Sequence edits to a minibinder against ATP synthase epsilon chain

The target is the ATP synthase epsilon chain of Candidatus Pelagibacterales.

Target sequence: MEENFNIEIISPEKVIFSNKTKIVKIPSYEGDMSLLKDHISIIAFLRPGIVKVSDEEGSFQEFFVQDGIAEFFNNTLILLSSSIESKKDLSKEFLENLSQVTKDKLQEENITDEERYTLNHKLDAIKEINI

Starting binder sequence: MKLLKSEISFEVKIKFLHDKKIFELEIIILSPDTVDFTISTDDTTTEFDESIDDVLNLDIDKWDFDNKEINIRFLKRLVVIMPILPKQ

This is the structural model for those sequences.
Amino acid sequence: MEENFNIEIISPEKVIFSNKTKIVKIPSYEGDMSLLKDHISIIAFLRPGIVKVSDEEGSFQEFFVQDGIAEFFNNTLILLSSSIESKKDLSKEFLENLSQVTKDKLQEENITDEERYTLNHKLDAIKEINI
Amino acid sequence: MKLLKSEISFEVKIKFLHDKKIFELEIIILSPDTVDFTISTDDTTTEFDESIDDVLNLDIDKWDFDNKEINIRFLKRLVVIMPILPKQ
């Protein structure tokens, strides 16, 4: 009766998270996606945002992501990112510094529309993760 | 991690912090059989290539790139999916 699939979140340094879950929500450049068992195969680029992984109690574990790749195939979701961290491991100092750097980049001349889109989503994610 | 568009090749750049220094690993697939690695620091650049099959068959937990360790599962999975990434 369990409608679980596998999720792995892998960084260059280590495996960040590996478990079975019912729902994962990812921030994709094509739009936010909810992934469940038997979802069609996808490969997508992650935009800045929050990855949400359901737990057994109906809550979500949250991961702050700045970029990466999501692959869903054969009931396994793999997230590859060098810039993803569990909410539990984030500090206010890190997020405040990231926010300031992001705001400074938004003030640069000659940034592209794509860069502006990404930077604005990063600011939104910093506000949303709320630590 | 920055993903770069290529018409003919697949390329990924990864920046990571080690001992307060930024290191950049660039991974390029220009042919079906070969992956090229470039590791850059402030002072040095090291470049080499490997057979993709050899990379996928490594029986180690971490690969040492000039004293930087990369989780082999990350590398293997990235090399497999790079050719099928959507174009940007």

Every structure and binding outcome described here is computed rather than measured.

Round 1. I84K replaces an isoleucine in the binder's second helix that rests against target Ile43. The variant is predicted to bind more strongly than the starting design and becomes the running best. Lys84 still meets Ile43 and adds a salt bridge to target Glu71. Lysine probably suits this spot because its hydrocarbon stem packs while its charged tip reaches the acid.

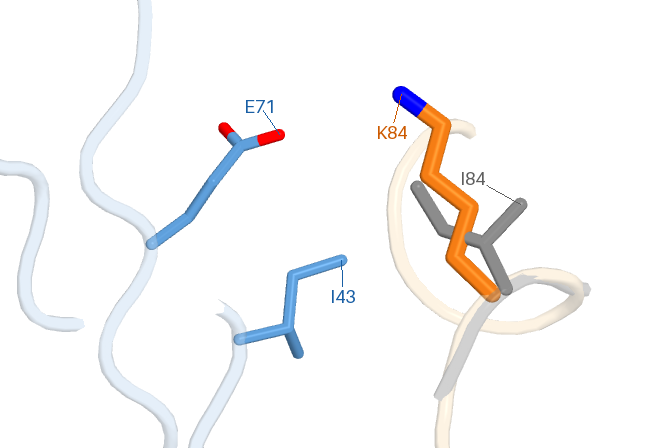
I84K beside target Ile43 and Glu71, with the old side chain gray, the new one orange and target residues blue. These views use one predicted model apiece and draw its polar contacts as dashes; the text goes by what most predictions agree on, which may be fewer bonds.

Round 2. N71F alters a binder strand residue that touches target Lys14 and shares a backbone hydrogen bond with target Pro12. Predicted binding weakens relative to the running best, and the edit is dropped. Phe71 keeps the bond and leans on Pro12, but leaves Lys14. The binder shifts, perhaps to accommodate the ring.

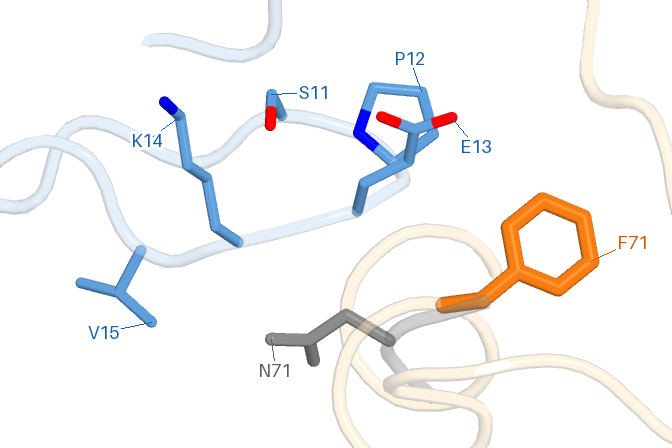
N71F beside target Ser11 through Val15.

Round 3. N71I replaces the same asparagine, next to target Pro12 and Lys14. Following this edit, the binder is expected to bind far more weakly, so Asn71 stays. Again the backbone bond survives, the Lys14 contact disappears and the binder shifts. Both results suggest that hydrophobic bulk fits here less well than a compact polar side chain.

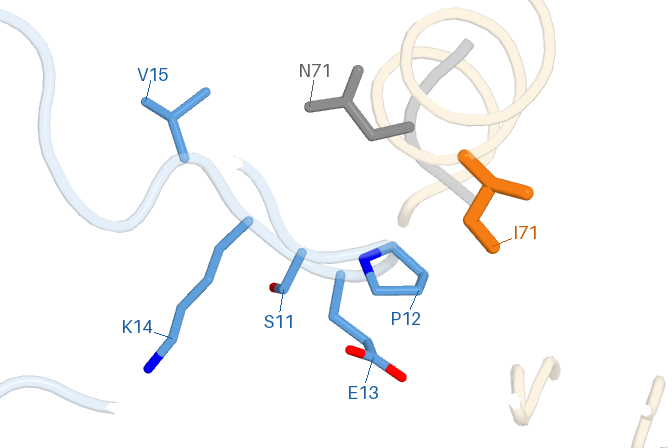
N71I beside target Ser11 through Val15.

Round 4. I70A+F74Y changes binder Ile70, which grazes target Pro12, and helical Phe74, which lies against target Ile10, Ser11, Pro12 and Leu80. Relative to the running best, the pair makes the modelled interaction far weaker and is discarded. No reliable placement emerges. A hydroxyl may be costly in this largely nonpolar patch, but neither edit is isolated.

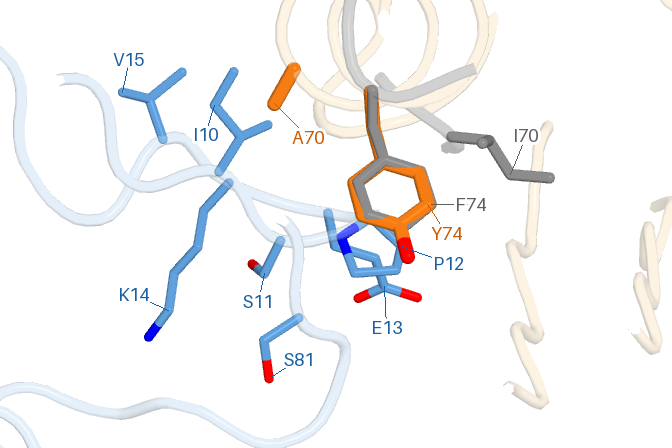
I70A+F74Y with target Ile10 through Val15 and Ser81.

Round 5. F74Y+R77M+Q88R combines that tyrosine with edits to binder Arg77, which pairs with target Glu71 and lies along Ile78 and Leu80, and binder Gln88, which touches target Phe45. Versus the running best, the variant is predicted to bind far worse and is rejected. Its placement is uncertain. Tyrosine is again a suspect, although methionine also cannot form the salt bridge.

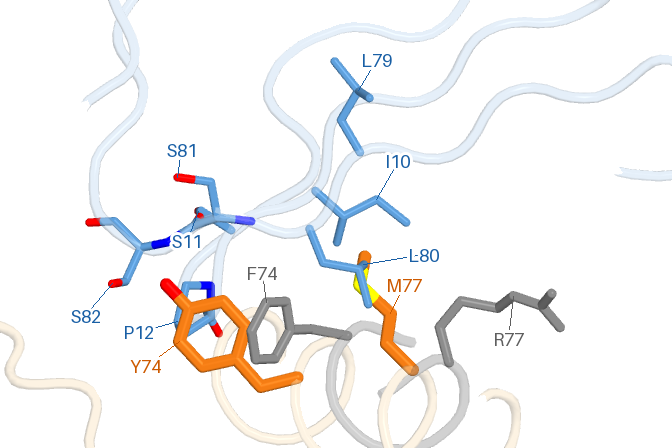
F74Y+R77M laid onto the earlier design's pose, near target Ile10, Pro12 and Leu80.

Round 6. F74I alone replaces the binder ring that covers target Ile10, Ser11, Pro12 and Leu80. The variant is predicted to be a much weaker binder, and Phe74 is retained. No dependable arrangement is found. Since isoleucine is also hydrophobic, the patch seems to need the reach and flat shape of phenylalanine.

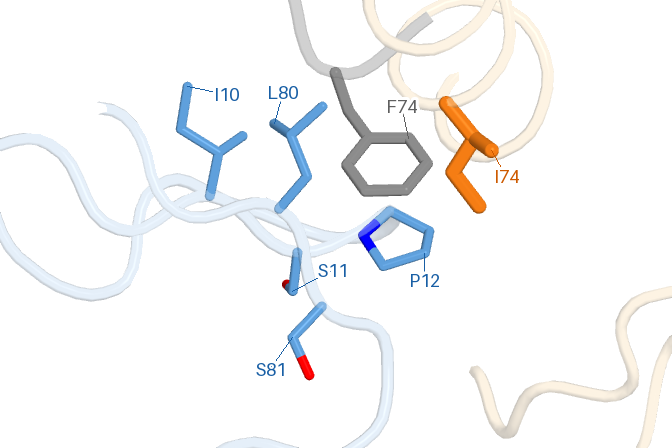
F74I laid onto the earlier design's pose, near target Ile10, Pro12 and Leu80.

Round 7. L3F+K15N edits two binder strands, where Leu3 has no lasting target contact and Lys15 brushes target Ser82. Predicted binding improves, and both edits enter the running best. Phe3 reaches target Phe45 and Ile69, whereas Asn15 has no steady partner. The added hydrophobic packing is a plausible cause, though the edits are not tested separately.

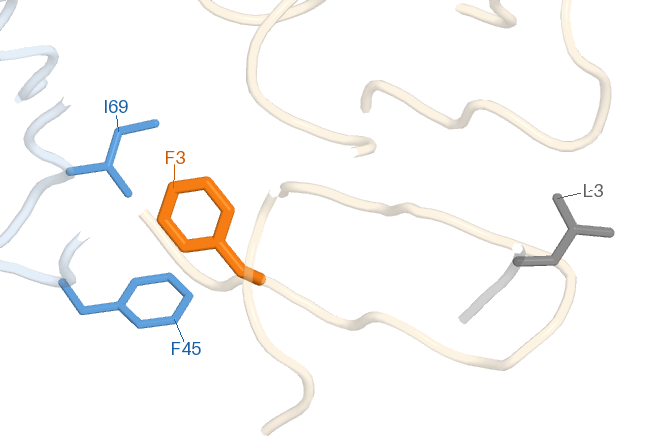
L3F beside target Phe45 and Ile69, with the old binder laid onto the new pose.

Round 8. I14S replaces a binder strand residue in light contact with target Pro12 and Ser82. Following it, the binder is expected to bind far more weakly, so Ile14 stays. Ser14 gains a hydrogen bond to Ser82, and the contacts do not explain the loss. Isoleucine may support the binder's own fold.

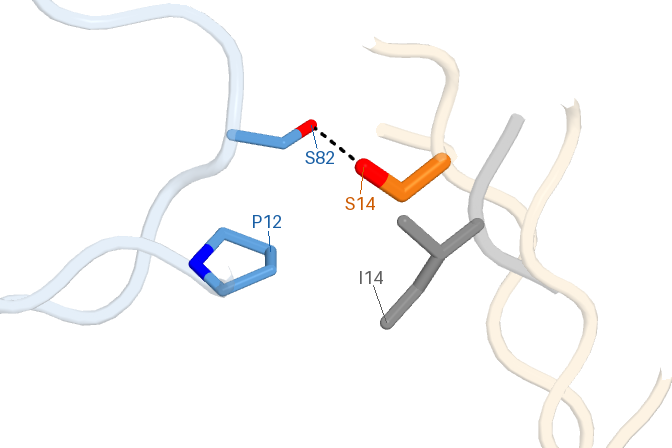
I14S beside target Pro12 and Ser82.

Round 9. R73Y+L78K changes the binder helix, where Arg73 forms a salt bridge with target Glu8 and Leu78 meets target Leu80. The pair makes the computed interaction far weaker and is dropped. The complex cannot be modelled with confidence. Removing a charge pair and placing lysine against a hydrophobic residue could each contribute.

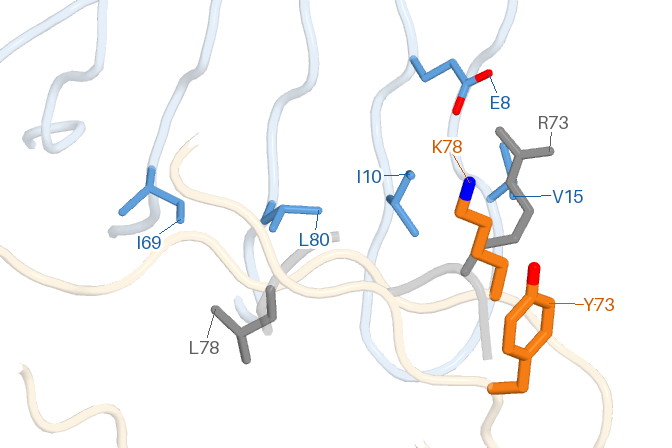
R73Y+L78K laid onto the earlier design's pose, near target Glu8, Ile10 and Leu80.

Round 10. F16K+I70A edits two binder strand residues resting on target Pro12, with Phe16 also touching target Glu13. The variant is predicted to bind far worse and is set aside. Both new residues meet Glu13 and leave Pro12. Lys16 pairs with target Glu85, while binder Arg77 loses its bridge to target Glu71. The new charge pair apparently cannot repay these losses.

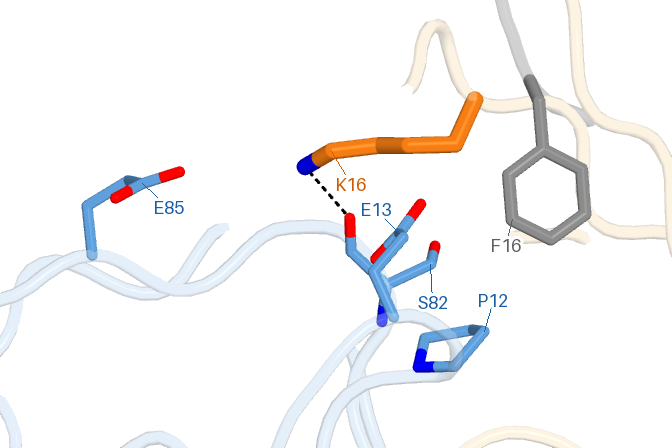
F16K with target Pro12, Glu13, Ser82 and Glu85.

Round 11. E69D+I81V+L85I alters binder Glu69, which grazes target Pro12; Ile81, against target Glu71; and Leu85, against target Phe45 and Ile69. The variant is predicted to be about as good a binder as the running best, which stands. Asp69 and Ile85 keep those partners and Val81 adds target Ile69, while binder Pro86 and Gln88 leave Phe45. These conservative changes may roughly cancel.

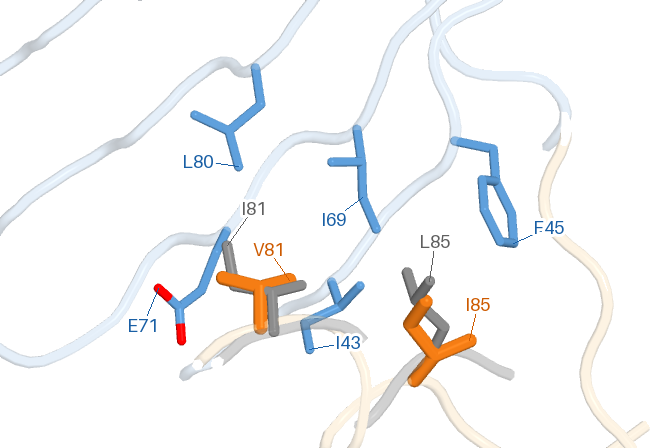
I81V+L85I with target Ile43, Phe45, Ile69, Glu71 and Leu80.

Round 12. K62W+R77F replaces binder Lys62, on a strand skimming target Glu13, and Arg77, which contacts target Glu71, Ile78 and Leu80. Predicted binding weakens greatly, and neither edit is kept. There is no trustworthy pose to inspect. Both edits exchange a positive charge near a target acid for a bulky ring, so charge or crowding could be responsible.

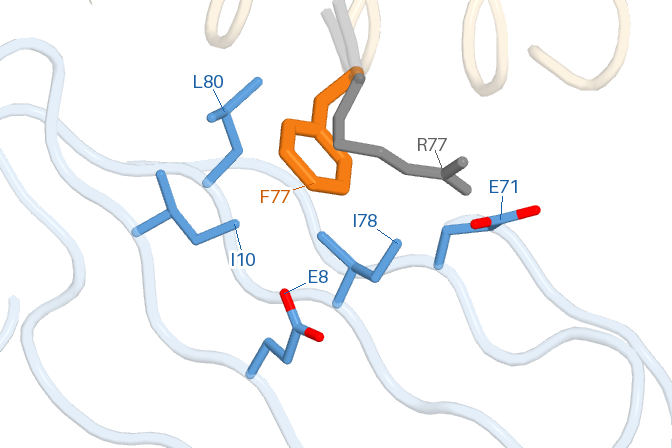
R77F with target Glu8, Ile10, Glu71, Ile78 and Leu80.

Round 13. V12M+R77H+I81M changes binder Val12, a strand residue without a steady partner, and helical Arg77 and Ile81. Both of these meet target Glu71, and Arg77 also touches target Ile78 and Leu80. The binder is now expected to bind more strongly, and all three edits are carried forward. His77 keeps the packing without the salt bridge, Met12 makes no lasting contact, and Met81 spreads across target Ile43, Ile69, Glu71, Ile78 and Leu80. Flexible methionine may fill this mostly hydrophobic surface better, although its contribution is not isolated.

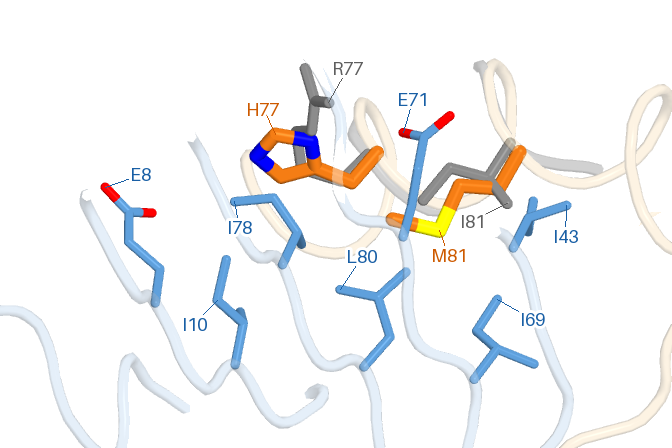
R77H+I81M with target Ile43, Ile69, Glu71, Ile78 and Leu80.

Round 14. E69A+P86A edits binder Glu69, at the fringe of target Pro12 and Glu13, and Pro86, a loop residue against target Phe45. Relative to the running best, the pair makes the modelled interaction weaker and is discarded. Ala69 retains its marginal contacts, but Ala86 and binder Gln88 lose Phe45, even as binder Met12 reaches it. Proline's rigidity may help position the binder's tail.

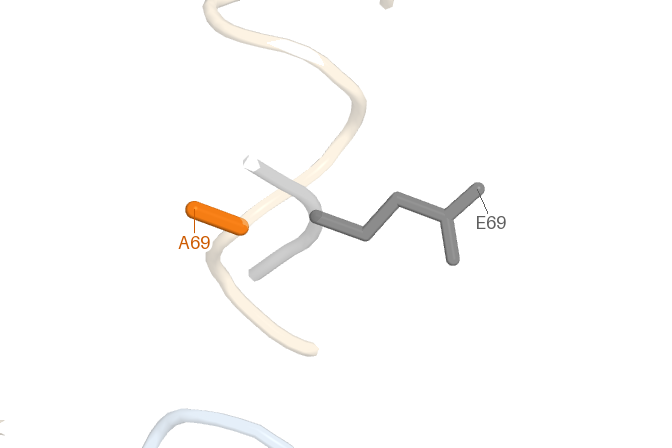
E69A, with no target residue near enough to draw.

Round 15. H77F+L85F replaces binder His77, on target Ile78 and Leu80, and loop residue Leu85, on target Ile43, Phe45 and Ile69. The variant is predicted to bind worse and is not kept. Both rings retain those partners and Phe77 adds target Ile10, but binder Met81 loses Ile43 and Ile69. The larger side chains may crowd the methionine between them.

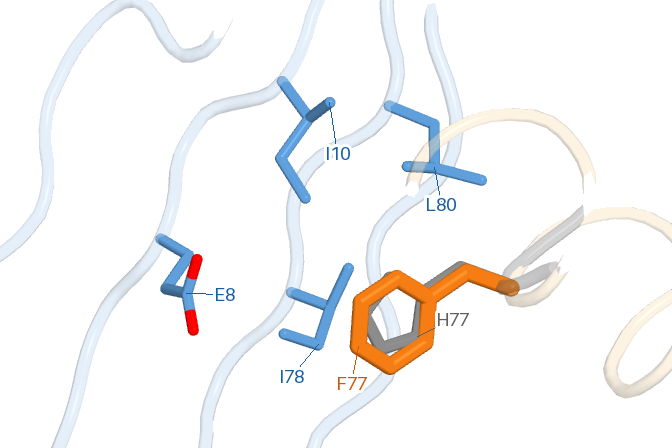
H77F with target Glu8, Ile10, Ile78 and Leu80.

Round 16. E50L+P86A changes binder Glu50, a strand residue with no stable target contact, and Pro86, against target Phe45. The variant is predicted to be much the weaker binder and is rejected. Neither new residue engages the target, and binder Gln88 again leaves Phe45. This repetition implicates the loss of proline, though the contacts do not explain the larger decline.

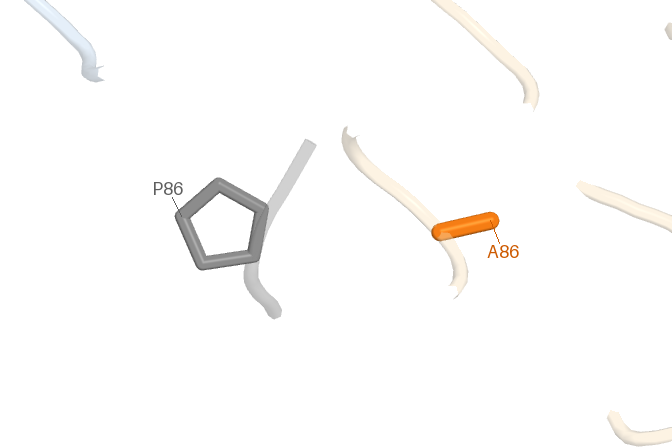
P86A, with the old binder laid onto the new pose and no target residue near enough to draw.

Round 17. F37I+I60E+I70V edits binder Phe37 and Ile60, which lack steady target contacts, and Ile70, which rests on target Pro12. Predicted binding is essentially unchanged, so the running best stands. Ile37 and Glu60 remain unengaged, and the shorter Val70 only brushes Pro12, a loss that seems tolerable.

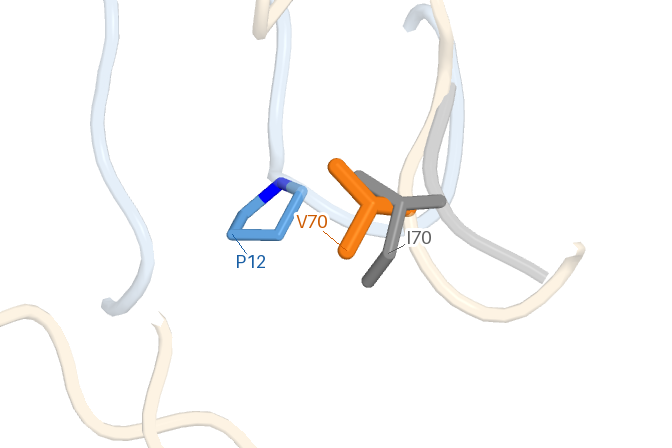
I70V beside target Pro12.

The overall best is the round 13 design, L3F+V12M+K15N+R77H+I81M+I84K. It has a confidently modelled interface and is predicted to bind far better than the start.

Final binder sequence: MKFLKSEISFEMKINFLHDKKIFELEIIILSPDTVDFTISTDDTTTEFDESIDDVLNLDIDKWDFDNKEINIRFLKHLVVMMPKLPKQ

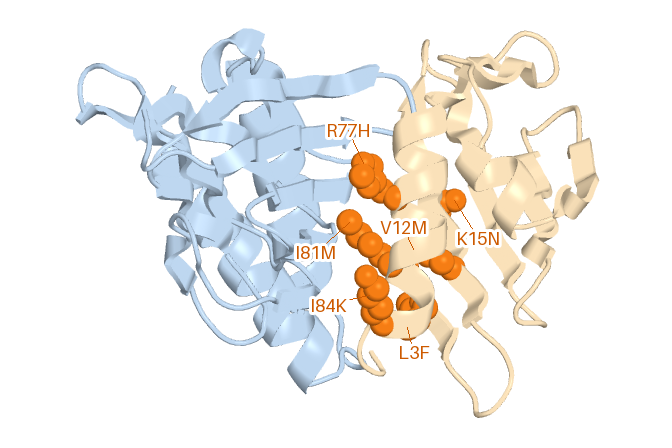
The final complex, with the target pale blue, the binder pale orange and side chains that differ from the start as orange spheres.

The predictions favor a binder helix laid across the target's hydrophobic strands. Binder position 74 prefers phenylalanine against target Ile10, Pro12 and Leu80, with Leu78 and a flexible Met81 continuing the nonpolar surface. Binder Phe3, Leu85 and Pro86 gather around target Phe45, while Phe16 and Ile70 cover target Pro12 beside a compact, polar Asn71. Positive side chains at binder positions 73 and 84 complement target Glu8 and Glu71, whereas the salt bridge from position 77 appears dispensable in the final setting.

The predictions disfavor hydrophobic bulk at binder position 71, isoleucine at 74 and serine at 14. Less certainly, because the edits come in combinations, they disfavor tyrosine at 73 or 74, lysine at 16 or 78, alanine at 70 or 86, and phenylalanine at 77 or 85. A new polar contact appears most useful when the existing packing survives with it.